Designing a minibinder against a putative NrdI-like protein

The site on this putative NrdI-like protein, from the Terrabacteria group, poses a problem of mixed chemistry. A helix displays a phenylalanine and a leucine among lysines and a glutamine, while nearby loops offer acidic side chains and exposed backbone. Any partner has to fit this surface while paying for the water it displaces from the polar groups.

Target sequence: MKIVYASRQGKTKELVQALGFDQTLQIESGQEVVNEPFVLFTYSDKVGETPDLVSQFLERNHQNLQAVVATGSLERHRETFCFGGQKVALKYGVPLLATINGRGSKTDEAKILEALAQLG

The starting design is a minibinder of 86 residues: GKRPVVKVERVGLDEVRLKIYFEDEETGEEINLVQDEPISVSNAIRKVKSLIKDVAEDNEVLREVLEKALKELEELEKEVEKAKSQ

Folding the sequences together gives this model.
Amino acid sequence: MKIVYASRQGKTKELVQALGFDQTLQIESGQEVVNEPFVLFTYSDKVGETPDLVSQFLERNHQNLQAVVATGSLERHRETFCFGGQKVALKYGVPLLATINGRGSKTDEAKILEALAQLG
Amino acid sequence: GKRPVVKVERVGLDEVRLKIYFEDEETGEEINLVQDEPISVSNAIRKVKSLIKDVAEDNEVLREVLEKALKELEELEKEVEKAKSQ
């Protein structure tokens, strides 16, 4: 399974790296093209918003989106925790596999890997 | 197709669990089921309003179910305010 991710402060990138996926793509411009099924890992921008780069990327790639893993910060954005990723999942009608605080824990990693295996 | 569902489950005097998911119309399977931790009625109202604004712009079915949930939450808010004044 291809993993596409957005990361601003490196925490989402650390999570993706810790999971050891063979095929990953970081969204850097929003103009990247992915012609195969992928799972999106995304943080929330500002106050619970989907990052603009993620929205731009999905305008041309959403037909291959299979699921979302949302990251956020309970410390800084408790009431809007992971809204950015939740909005993506709702907008495109795909599963939200997990909501992760910061970089996440080993328990979070195991939960994500289990959910990904069930996607098939 | 997939049908959006929004459920408001009261779990305390001032708290609800807001469930938002898609139901596969052919299998009945629940897709994208994220069960939030209990939150206050006022915070649930803010979350639903944000979703209507940001997610439901071009999706009339999703907007309709979110608006129905908002009305339900607003009625609960009135009950909570009344109970607190006693």
């Amino acid at each position: 399974m291809k993993i596409v991710y957005a990361s601003r402060q490196g925490k989402t990138k650390e999570l993706v790296q810790a999971l050891g996926f063979d095929q990953t793509l970081q969204i850097e411009s929003g103009q990247e093209v992915v012609n195969e099924p992928f799972v999106l890992f995304t943080y929330s921008d500002k106050v619970g918003e989907t990052p603009d780069l993620v929205s731009q990327f999905l305008e041309r790639n959403h037909q291959n989106l299979q699921a979302v893993v949302a990251t956020g910060s309970l410390e800084r954005h408790r009431e809007t925790f992971c809204f950015g990723g939740q909005k993506v999942a709702l907008k495109y009608g795909v599963p939200l596999l997990a909501t992760i605080n910061g970089r996440g824990s080993k328990t979070d990693e195991a939960k994500i890997l289990e959910a990904l295996a069930q996607l098939g | 197709g997939k049908r959006p569902v929004v459920k408001v489950e009261r779990v305390g005097l001032d708290e609800v669990r807001l469930k938002i998911y898609f139901e596969d119309e052919e299998t009945g399977e629940e897709i994208n089921l994220v069960q939030d931790e209990p939150i206050s009625v006022s915070n649930a109202i803010r979350k639903v309003k944000s979703l209507i604004k940001d997610v439901a712009e071009d999706n009339e079915v999703l907007r309709e179910v979110l608006e129905k949930a908002l009305k339900e939450l607003e009625e609960l808010e009135k009950e909570v305010e009344k109970a607190k004044s006693q």

All structures and binding effects described here are computed, and would need experiments to confirm them. Each candidate is built on and compared with the working design, meaning the best one so far.

The first candidate carries Lys2Glu and is predicted to bind far worse than the starting design. Lys2, on the binder's first strand, only grazes target Gly93, yet with glutamate the binder cannot be placed reliably. Charge reversal may be responsible, but so faint a contact does not explain the size of the loss.

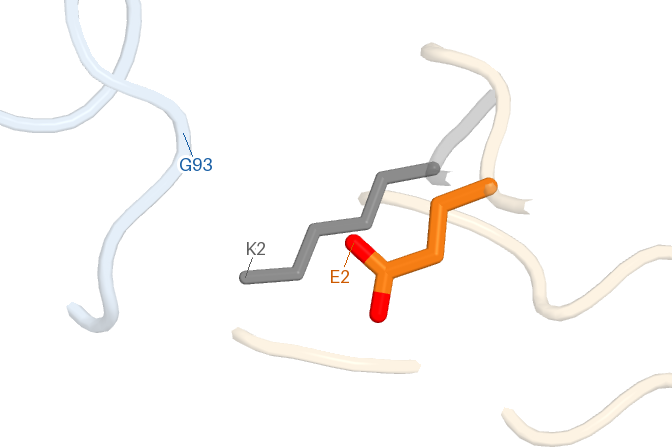
Lys2Glu is overlaid on the earlier design's pose near target Gly93, with the old side chain gray, the new one orange and the target blue. Each close-up shows one of several predicted models, with close polar atoms joined by dashes; only those that persist from model to model count as bonds in the text.

With Arg46Tyr, predicted affinity rises sharply. Arginine at this position on the binder's first helix hardly reaches target Glu79, whereas tyrosine hydrogen-bonds to the backbone of target Val47 and rests against Thr80. Binder Ile39, Ser40 and Lys47 gain contacts with target Glu79, although some contacts elsewhere lapse. The rigid ring and its hydroxyl plausibly anchor the helix to these loops. This becomes the working design.

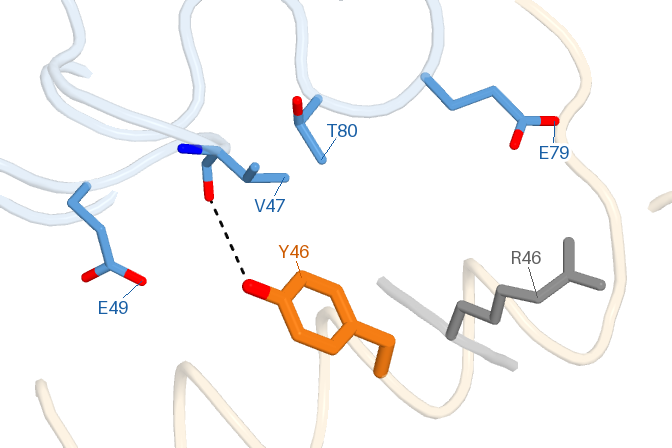
Arg46Tyr is shown with target Val47, Glu49, Glu79 and Thr80.

Given Phe22His/Asn43His/Val55Trp, the binder is expected to bind much less readily. On its second strand, His22 still meets target Leu90. On its first helix, His43 lacks asparagine's hydrogen bond to target Glu79, and Trp55 touches target Leu90 and Lys91 but no longer Lys87. Added polarity, a lost bond and excess bulk could each contribute.

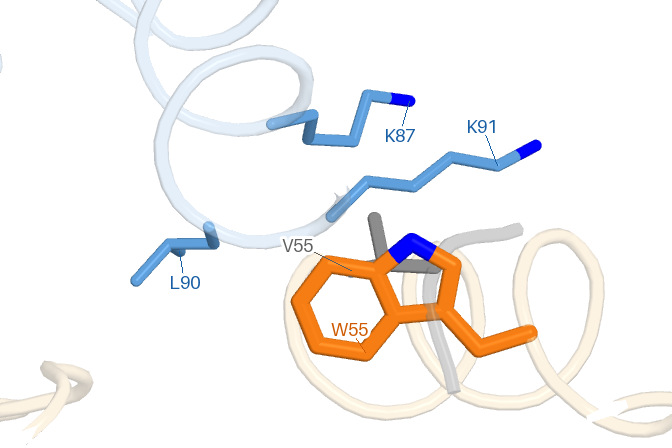
Val55Trp is shown with target Lys87, Leu90 and Lys91.

Leu33Ile seems inconsequential for modelled binding. Either isomer, on the binder's third strand, lies against target Ala89 and Leu90, suggesting tolerance for a change in branching. Binder Val34 gains contact with target Gln86 while several contacts with target Glu79 fade. The working design keeps Leu33.

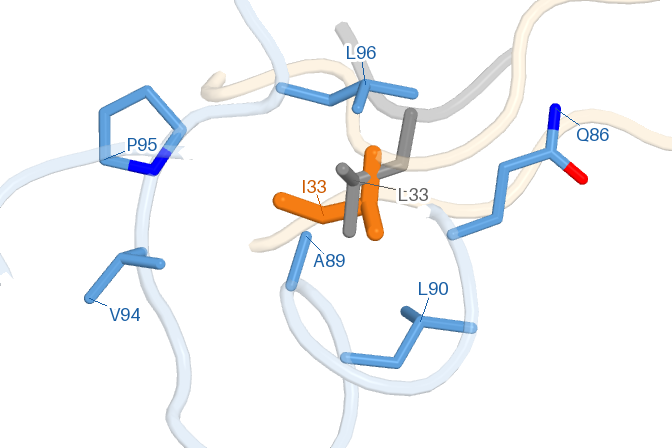
Leu33Ile appears among target Gln86, Ala89, Leu90, Val94, Pro95 and Leu96.

The prediction for Asp54Lys is a large loss. Asp54, on the binder's first helix, forms a salt bridge with target Lys87, though it also sits near the like charge of target Glu49. With lysine, no dependable binding arrangement emerges. Facing Lys87 with another positive charge probably costs more than any relief near Glu49 returns.

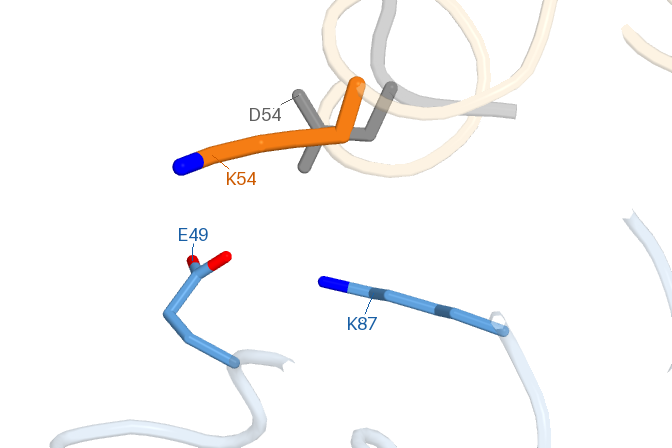
Asp54Lys is shown with target Glu49 and Lys87.

Grafting Ile31Leu/Leu33Met/Gln35Tyr onto the working design improves its predicted grip. All three lie on the third strand and make little contact themselves. Position 31 loses its light touch on target Pro95, Met33 leaves target Ala89 and Leu90 to brush Leu96, and Tyr35 skims target Gln86 as glutamine does. However, binder Lys2 and Asn32 gain hydrogen bonds to the backbone of target Gly93, and Asn32 meets target Pro95. The benefit may come from how the strands settle, with no single replacement identifiable as its source. All three are carried forward.

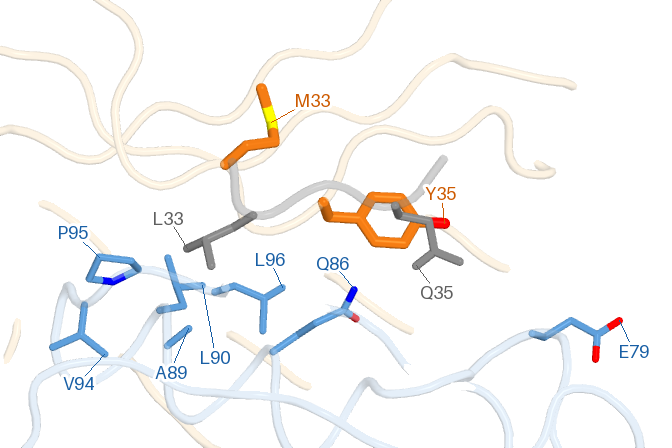
Leu33Met and Gln35Tyr are shown with target residues including Gln86, Ala89, Leu90 and Leu96.

The candidate carrying Val55Phe falls far short of the working design in computed binding. Phenylalanine meets the same target residues as valine, namely Lys87, Leu90 and Lys91. Elsewhere, binder Asn32 loses its bond to target Gly93 and binder Ser50 leaves target Phe83. The larger ring may shift the helix, which would also fit the earlier candidate containing tryptophan here.

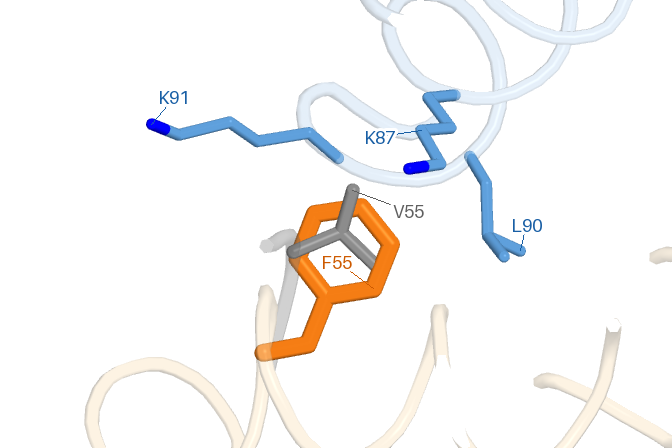
Val55Phe appears beside target Lys87, Leu90 and Lys91.

With Leu51Ile, predicted affinity goes down. Leucine on the binder's first helix spans target Phe83, Lys87 and Leu90, while isoleucine misses Lys87. Binder Asp54 also loses its packing against that lysine, and binder Leu62 parts from target Leu90. Branching nearer the backbone seems to fit this spot less well.

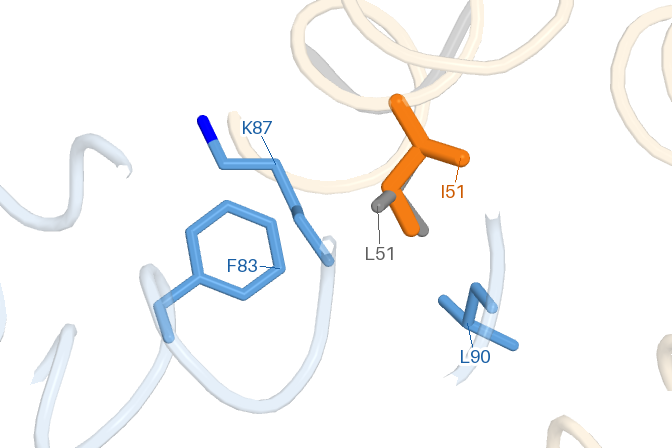
Leu51Ile is shown with target Phe83, Lys87 and Leu90.

Bearing Lys2Tyr, the binder is expected to engage the target far less readily. In the working design, Lys2 now lies against target Gly93 and hydrogen-bonds to its backbone, whereas tyrosine finds no lasting contact. A flexible side chain ending in a hydrogen-bond donor appears to suit this loop, consistent with the glutamate result.

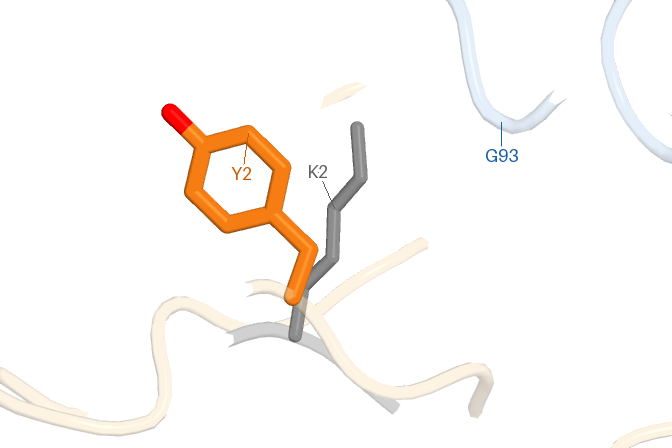
Lys2Tyr appears with target Gly93.

Asn43Arg seems strongly unfavorable to modelled binding. Binder Asn43 only brushes target Glu79, and arginine adds both packing and a salt bridge there. Meanwhile, binder Lys47 loses its hydrogen bond to the Glu79 backbone, and binder Ser50 comes off target Phe83. Accommodating the long side chain may disturb contacts worth more than the new charge pair.

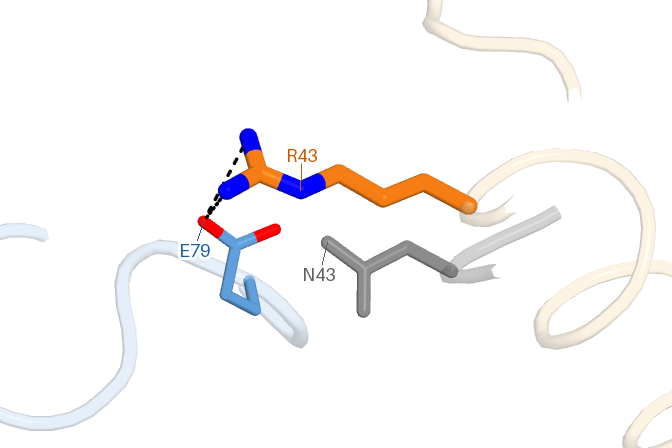
Asn43Arg is shown with target Glu79.

The computed result for Phe22Glu is a loss. The binder's ring covers target Leu90 and Gly93, while glutamate scarcely reaches Gly93. Binder Val34 also leaves Leu90, and binder Asn32 shifts its hydrogen bonding to the backbone of target Val94 and Leu96. Those bonds apparently cannot make up for the lost nonpolar cover.

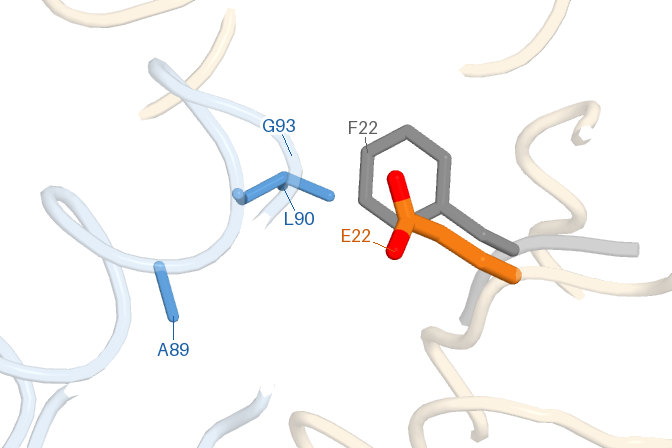
Phe22Glu appears with target Ala89, Leu90 and Gly93.

Introducing Leu51Asp/Asp54Tyr/Leu62Phe greatly loosens the predicted grip. Binder Asp51 keeps target Leu90 but loses Phe83 and Lys87. Binder Tyr54 touches target Thr50, Lys87 and Lys91 and hydrogen-bonds to target Ser55, but forfeits the salt bridge. Phe62, on the binder's second helix, meets target Leu90 as leucine does. A charge in the nonpolar patch and the missing bridge are likely costs, though this candidate cannot separate them.

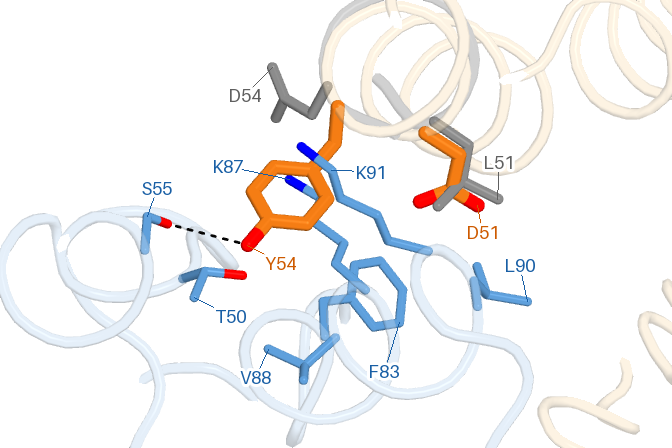
Leu51Asp and Asp54Tyr are shown with target residues including Thr50, Ser55, Phe83, Lys87 and Leu90.

Asp54Lys, now placed in the current working design, again underperforms by a wide margin in predicted binding. Aspartate both lies against target Lys87 and pairs with its charge, while lysine leaves the binder without a credible docked position. The repeat supports repulsion as the cause.

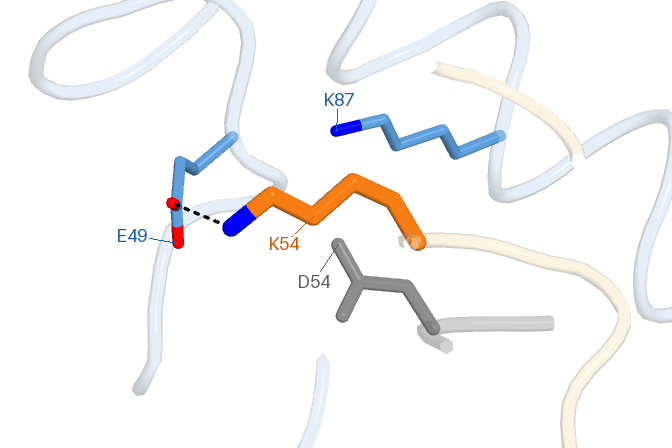
Asp54Lys appears beside target Glu49 and Lys87.

With Lys47Gln, computed affinity drops steeply. Both side chains reach target Phe83 from the binder's first helix, but only lysine hydrogen-bonds to the backbone of target Glu79. Binder Asn32 also loses its bond to target Gly93. Lysine's reach and charged tip probably matter beyond the packing its stem provides.

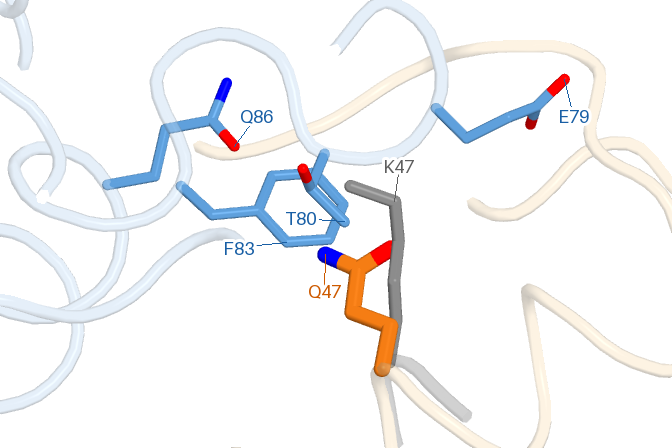
Lys47Gln is shown with target Glu79, Thr80, Phe83 and Gln86.

Given Asp54Thr, the binder is predicted to bind less readily. Threonine makes only glancing contact with target Lys87 and cannot form aspartate's salt bridge. The loss is milder than with lysine, as expected if removing an attraction costs less than turning it into a repulsion.

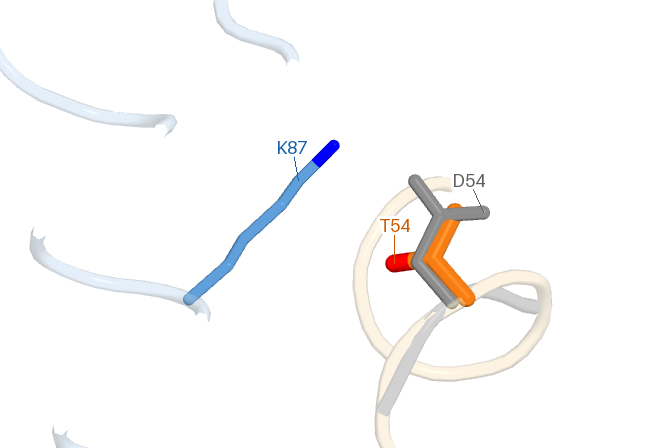
Asp54Thr appears with target Lys87.

Tyr35Ile seems favorable to modelled binding. Where tyrosine only skims target Gln86, isoleucine sits against both Gln86 and Phe83. Binder Val34 gains target Ala89 and binder Lys47 gains target Thr80, although binder Asn32 and Leu62 give up contacts. A compact, branched side chain suits a strand and may seat this one better against the target helix. This becomes the working design.

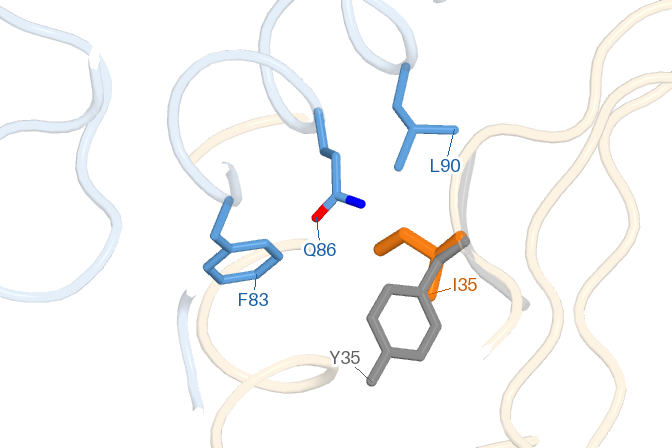
Tyr35Ile is shown with target Phe83, Gln86 and Leu90.

The prediction for Val34Arg/Ile35Tyr/Tyr46Phe is a large loss. Binder Val34 hydrogen-bonds through its backbone to target Gln86 and nestles against Gln86, Ala89 and Leu90, whereas arginine holds no stable contact. Binder Tyr35 retains target Phe83 and Gln86. Binder Phe46 touches target Val47 and Thr80 but lacks the hydroxyl that bonds to the Val47 backbone. Tyrosine at 35 already compares poorly with isoleucine on its own, and the contacts lost at 34 and 46 plausibly add to the cost.

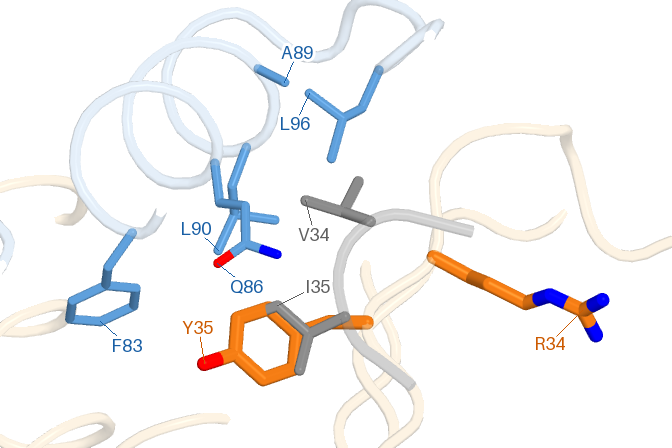
Val34Arg and Ile35Tyr appear with target Phe83, Gln86, Ala89, Leu90 and Leu96.

The best design overall differs from the start by Ile31Leu/Leu33Met/Gln35Ile/Arg46Tyr. It is predicted to bind far better than the starting design, and its interface is modelled with confidence.

Its sequence is: GKRPVVKVERVGLDEVRLKIYFEDEETGEELNMVIDEPISVSNAIYKVKSLIKDVAEDNEVLREVLEKALKELEELEKEVEKAKSQ

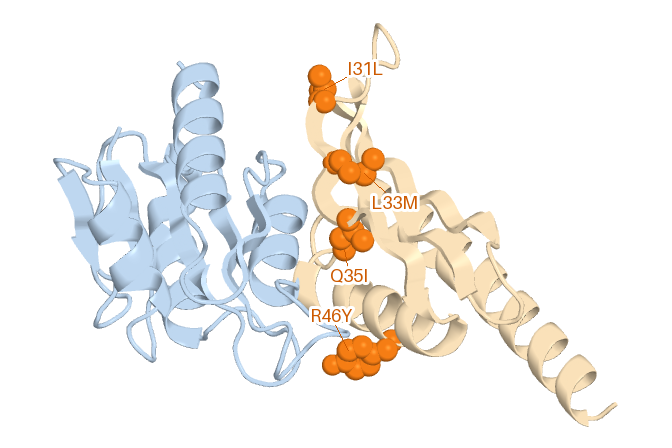
The final complex shows the target in pale blue and the binder in pale orange, with side chains that differ from the start as orange spheres.

The predictions favor a binder that covers target Phe83 and Leu90 with well-fitted nonpolar side chains. On the binder's strands, that means Ile20, Phe22, Val34 and Ile35, with the Val34 backbone bonding to target Gln86. On its first helix, it means Leu51 and a small Val55. Binder position 33 appears more forgiving.

Around that patch, the predictions favor hydrogen bonds to the target's loop backbone, from binder Tyr46 to Val47, binder Lys47 to Glu79 and binder Lys2 to Gly93, together with an acidic binder Asp54 facing target Lys87. In the binder, they argue against aromatic bulk at 55, a positive or neutral residue at 54, altered branching at 51, an acid at 22, arginine at 43, and giving up either of those lysines. An added contact is best judged alongside those it displaces, since even a new salt bridge can accompany much weaker predicted binding.